Engineer: The target is the ribosome maturation factor RimM from Chromohalobacter salexigens: MSHETGGADTAQDDEHVVLGRLTSPYGVKGWLKVYSYTSPIEGIFEHAEWVLSKRGERRACKLSQGRPHGKGLVASLEGISSRELAEQWAGADILLPKQALPALAPGDYYWYQLEGLRVETLDGECLGQVNYLFETGANDVLVIRPSEASLDERERLLPFLPDDVIRQVDLDAGRMIVDWDPEF

The starting design is a 63-residue minibinder: GRPQRIPSPEFVEIIRAAESSEARRRLLDFIQSIDVEEGGRRAMRELIEAYRLLREMVEELRR

In silico complex, binder last:
Amino acid sequence: MSHETGGADTAQDDEHVVLGRLTSPYGVKGWLKVYSYTSPIEGIFEHAEWVLSKRGERRACKLSQGRPHGKGLVASLEGISSRELAEQWAGADILLPKQALPALAPGDYYWYQLEGLRVETLDGECLGQVNYLFETGANDVLVIRPSEASLDERERLLPFLPDDVIRQVDLDAGRMIVDWDPEF
Amino acid sequence: GRPQRIPSPEFVEIIRAAESSEARRRLLDFIQSIDVEEGGRRAMRELIEAYRLLREMVEELRR
């Protein structure tokens, strides 16, 4: 059994992803405001079985209802039916086991699957490893951190453009091949 | 194949930091508005510059 490390700012481990956070109670019947990390934000409601994590304590719970509210979201959770109970869990991270994520079509990936892949150019030069991704208006962007095998100490950003910049993704080998100028 | 967006913990921290500051939020919004396919190398360089600035602002919160 792995122990959580001393990082105080995330409850995620190798078997879960963080989908969002319960922020504050909403009303007196146990509803809570939700900050969703999914895009679009309502995508968090596609997953009915959440794991709440707060101060190292975890609780499986089931989403009863969820809906937009203003610019954000509110949710009702089974077993959390009073403001007092909502206050207890306000501030919790909302986790999902990775195994609960639906299978994707071949050639599609979750961001977490790309994290950690060794990134090499067409010429075999190692740029480092995928640190994480973020979205822009038209495409996602890879943030590549240097590694022991990398050609230099530079952090690099690459656009995730399949069949243009991204030439191969091999999850089994842990590698991504890119068409990218290392001096960019 | 386009990747499905479930952000990593490291990017989650940037999102959280942007919630607490209008300046950081506007910078994140600018980064997320950039179209690299249309704007090419110039857009990509603007993206890199804006991202690095946001990262520096977030790092200063941790110090």

How does it sit?

Analyst: All structures and outcomes here come from computation, not measurement. The binder's opening loop rests I6 on the target's V17, L19 and L101, while R5 forms salt bridges with target E135 and D140. Helix 1 lies against target Y35, Y37, Y132 and F134. The end of helix 2 and the following loop make backbone hydrogen bonds with target T136 and G137. Helix 3 covers a hydrophobic patch that includes target F134, L157 and F184.

Engineer: What does R16S do in helix 1?

Analyst: It is expected to help, and this becomes the working design. R16 hydrogen-bonds to target Y37 and pairs with D93, but also sits near the target's positive R21. Serine only grazes target Y35. Relief from charge repulsion may outweigh the lost bonds.

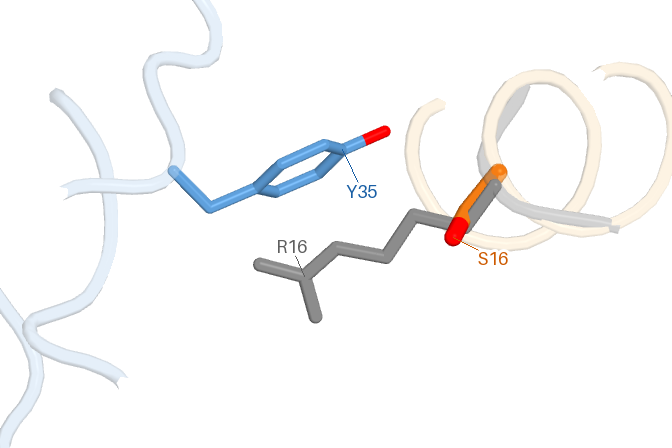
R16S near target Y35, with the old binder laid onto the new pose, the old side chain gray, the new one orange and the target residue blue. Here and below, any dashes link polar atoms that lie close in one sampled model; a bond that most other predictions lack is treated as absent in the text.

Engineer: And S8Y in the opening loop, with Y51V in helix 3?

Analyst: That design is expected to be a much weaker binder, so it is dropped. Y8 gains packing on target Y132, but V51 loses the tyrosine's hydrogen bond to that residue and its contact with target V143. The pose also shifts. Valine may be too short for this patch, though either edit could be responsible.

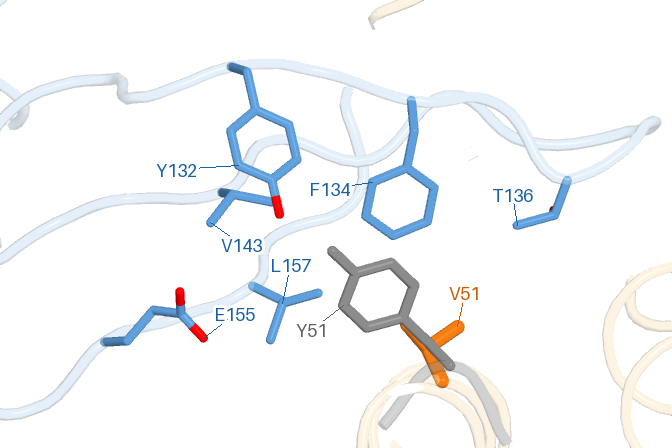
Y51V among target Y132, F134, T136, V143, E155 and L157.

Engineer: What about F11G and V12I in helix 1?

Analyst: Together they are expected to hurt, and neither is kept. F11 lies against target Y132 and F134, whereas glycine hardly reaches Y132. I12 meets target Y37 just as valine does. The missing ring is a plausible cause, and glycine also tends to destabilize helices.

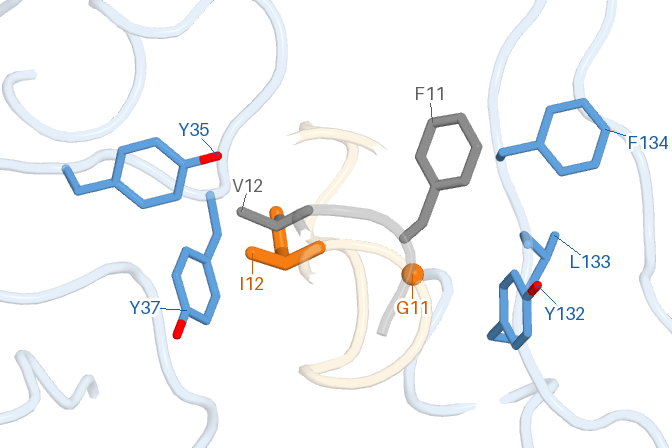
F11G and V12I with target Y35, Y37, Y132, L133 and F134.

Engineer: How about P7Y in the opening loop, with F11W?

Analyst: This is expected to be a stronger binder, and both edits enter the working design. P7 rests on target Y37 and W111. Y7 keeps the W111 contact, hydrogen-bonds to target S39 and E135, and adds a backbone bond with Y37, plausibly using the amide hydrogen that proline lacks. W11 sits on target W111 and F134, where phenylalanine meets Y132 and F134. The two contributions cannot be separated.

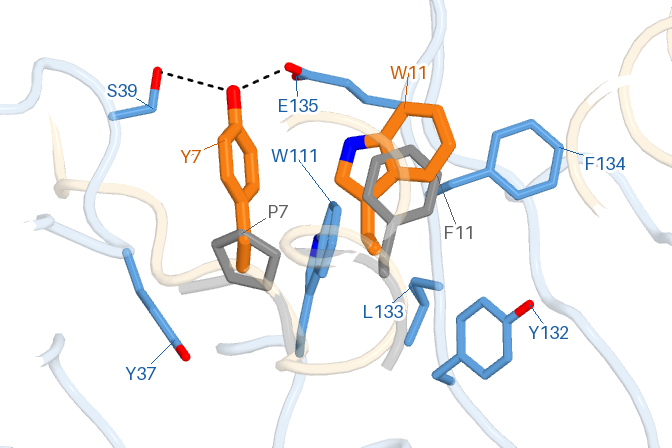
P7Y and F11W with target Y37, S39, W111, Y132, L133, F134 and E135.

Engineer: What of Q32L in helix 2 and I34L just after it?

Analyst: Little change is expected, so the working design stands. L32 gives up glutamine's hydrogen bond to the backbone of target E135 but adds packing on T136. The binder's backbone bonds to target T136 and G137 survive, which may explain the tolerance.

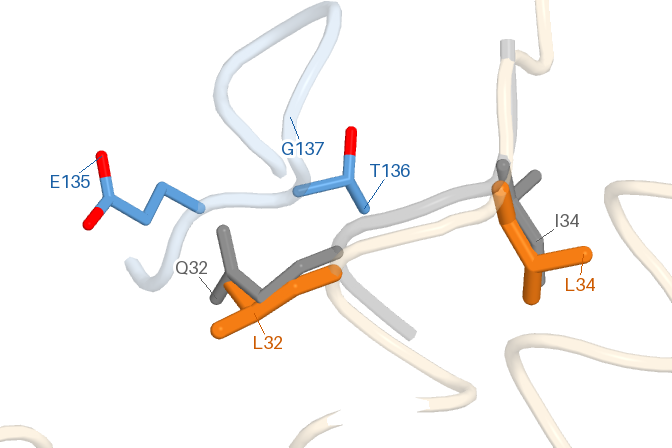
Q32L and I34L beside target E135, T136 and G137.

Engineer: And I48E in helix 3?

Analyst: It is expected to make no real difference and is not kept. Isoleucine contacts target L157 and F184, while glutamate retains only L157. The contacts do not explain why a charge beside this hydrophobic patch costs so little.

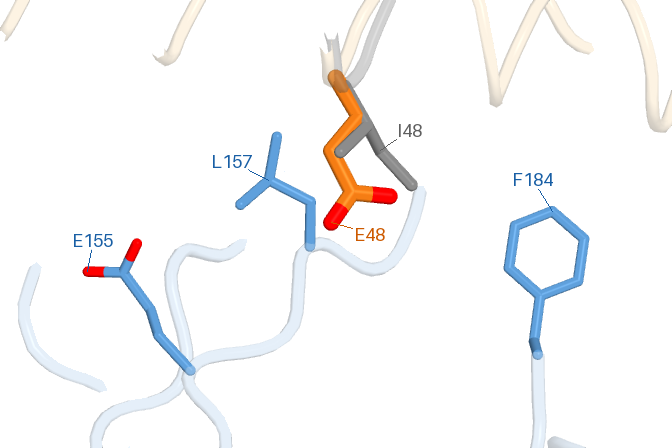
I48E near target E155, L157 and F184.

Engineer: What does R41E do in the same helix?

Analyst: Predicted binding stays about level, and R41 remains. Either side chain leans on target F184, suggesting that this contact depends on the carbon chain more than the charge.

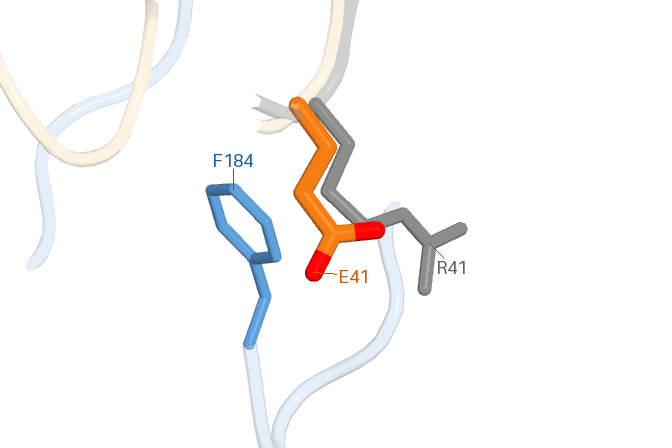
R41E beside target F184.

Engineer: Suppose S16E is combined with I34L?

Analyst: The pair is expected to be neutral and is set aside. Where serine only brushes target Y35, E16 packs against it and forms a salt bridge with target R21. L34 preserves the backbone bond to target T136. A new salt bridge does not automatically improve a design.

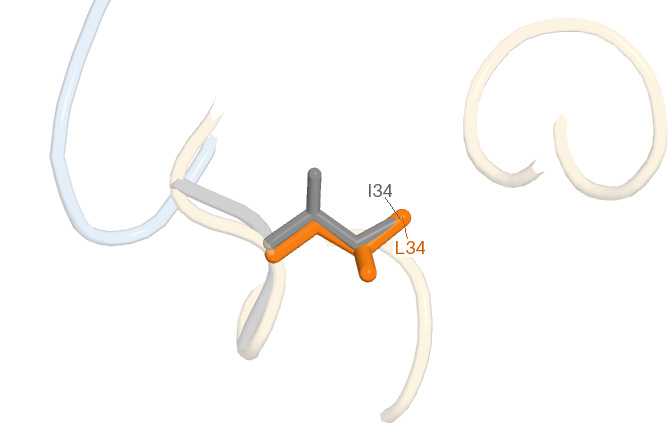
I34L, with no target residue close enough to be drawn.

Engineer: What about E19Y in helix 1, with Y51N?

Analyst: A weaker binder is expected, so both are discarded. E19 hydrogen-bonds to target Y35, while Y19 finds no lasting contact. N51 still touches target F134 and L157 but loses both the packing and the hydrogen bond with Y132. Either loss could matter.

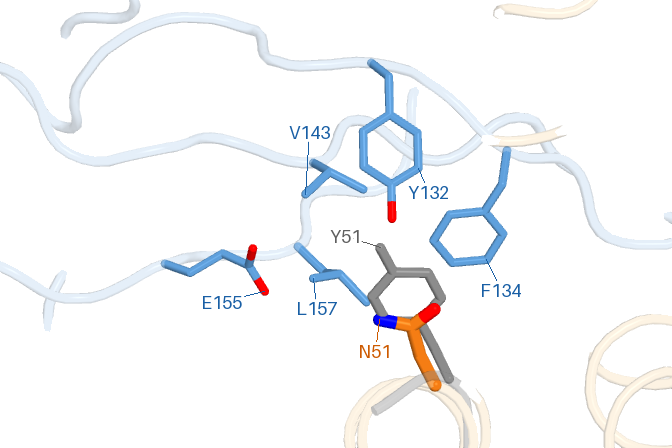
Y51N among target Y132, F134, V143, E155 and L157.

Engineer: And Y7N, with L47R in helix 3?

Analyst: The design is expected to bind about as well, and is not adopted. N7 keeps the backbone bond with target Y37 but loses tyrosine's contacts with S39, W111 and E135. R47 leaves leucine's place on target F134 and T136 and just skims L157. Binder P3 gains contacts with target D108, Y109 and Y110, which may compensate.

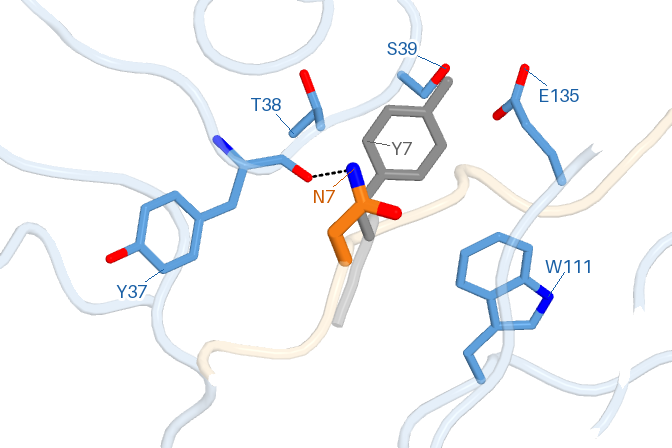
Y7N with target Y37, T38, S39, W111 and E135.

Engineer: How does Q32H fare?

Analyst: It is expected neither to help nor to hurt, so Q32 stays. Histidine loses the hydrogen bond to target E135 but still lies against it, and the backbone bond with target G137 holds. As with leucine, glutamine's side-chain bond looks dispensable.

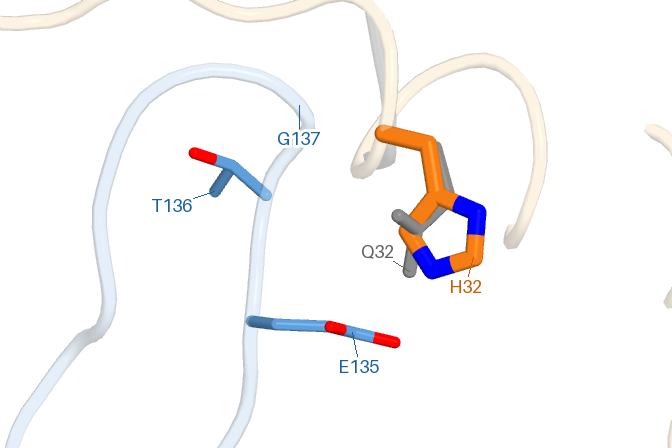
Q32H beside target E135, T136 and G137.

Engineer: What does I34E do?

Analyst: It is expected to hurt and is rejected. The backbone bond to target T136 disappears, leaving E34 without a stable partner, and contacts along the binder's opening loop rearrange. Since leucine is tolerated here, a hydrophobic side chain may help hold the local fold in shape.

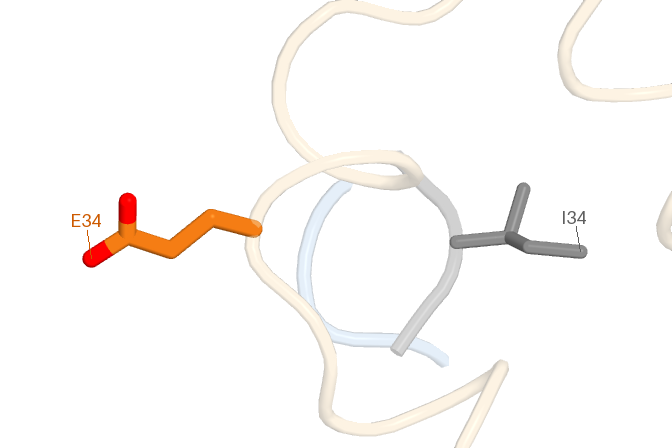
I34E, with the old binder laid onto the new pose and no target residue close enough to be drawn.

Engineer: What about S16F, with E37V in the loop before helix 3?

Analyst: No clear change is expected, and neither is carried forward. F16 makes fuller contact with target Y35 than serine does. V37 stays on target L161 and removes a negative charge near D164. Binder I34 loses its backbone bond to target T136, possibly offsetting those gains.

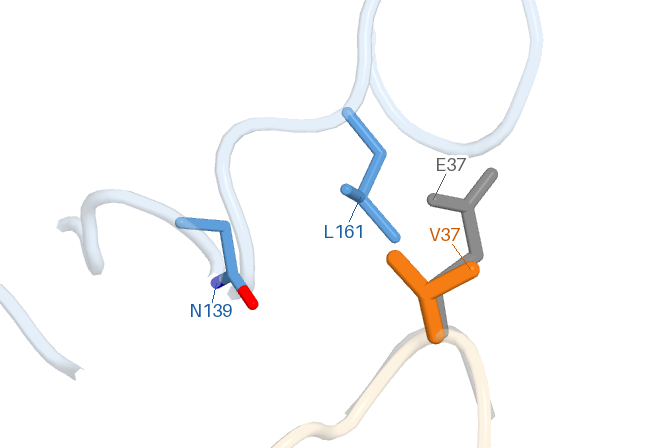
E37V near target N139 and L161.

Engineer: And E10W in helix 1, with M44L in helix 3?

Analyst: This is expected to be a comparable binder, leaving the working design unchanged. W10 keeps the contact with target Y132 and removes a like charge near E115. Methionine spans target L157, L158, P159 and F184, whereas L44 meets W180 and F184. The effects may be small or may cancel.

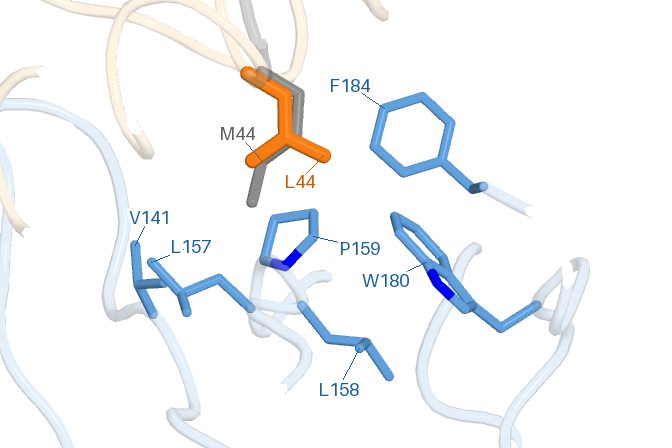
M44L among target V141, L157, L158, P159, W180 and F184.

Engineer: How about Q4P in the opening loop, with R52V in helix 3?

Analyst: The pair is expected to help, and both join the working design. Q4 hydrogen-bonds to target G43, E46 and H47, while proline only lightly touches S39, P40 and Y110. V52 loses arginine's bond to the backbone of target E155 and has no persistent contact. Elsewhere, binder Q32 gains a hydrogen bond to target G137, and binder R55 gains one to target Y132. Proline may stiffen the loop, but the contacts alone do not explain the gain.

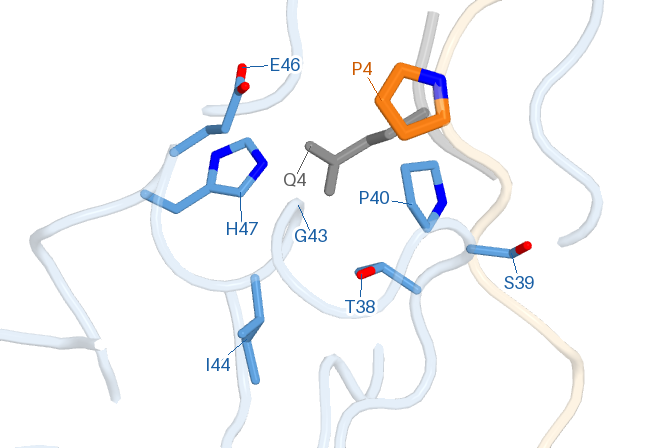
Q4P with target T38, S39, P40, G43, I44, E46 and H47.

Engineer: Which design comes out best overall?

Analyst: The one carrying Q4P, P7Y, F11W, R16S and R52V. It is expected to be a much stronger binder than the start, and its interface is predicted with confidence. Its sequence is: GRPPRIYSPEWVEIISAAESSEARRRLLDFIQSIDVEEGGRRAMRELIEAYVLLREMVEELRR

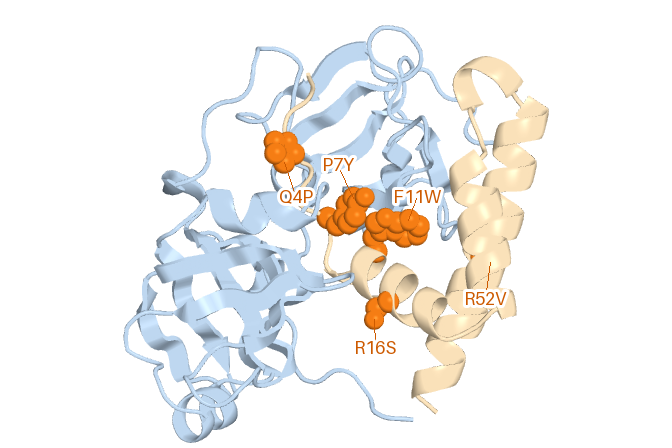
The whole final complex, with the target pale blue, the binder pale orange and the side chains that differ from the start as orange spheres.

Engineer: So what does this target want from a binder?

Analyst: The predictions favor aromatic side chains around target W111, Y132 and F134: a large ring at binder position 11 and a tyrosine at 51 that both packs and hydrogen-bonds. At 7 they favor a residue able to make a backbone bond with target Y37, as tyrosine and asparagine do. Proline at 4 with valine at 52 is also favored. All of these readings rest on paired edits.

In the modelled interface, binder I6, M44, L47 and I48 supply hydrophobic packing, although designs altering 44, 47 or 48 hold level. Positions 32 and 34 grip target G137 and T136 through the backbone, with 32 accepting varied side chains and 34 apparently preferring a hydrophobic one.

The predictions argue against arginine at 16 near target R21, where serine, glutamate and phenylalanine all appear acceptable, and against glutamate at 34. They also disfavor the combinations that strip the ring from 11 or 51, including the one that gives up binder E19's hydrogen bond to target Y35.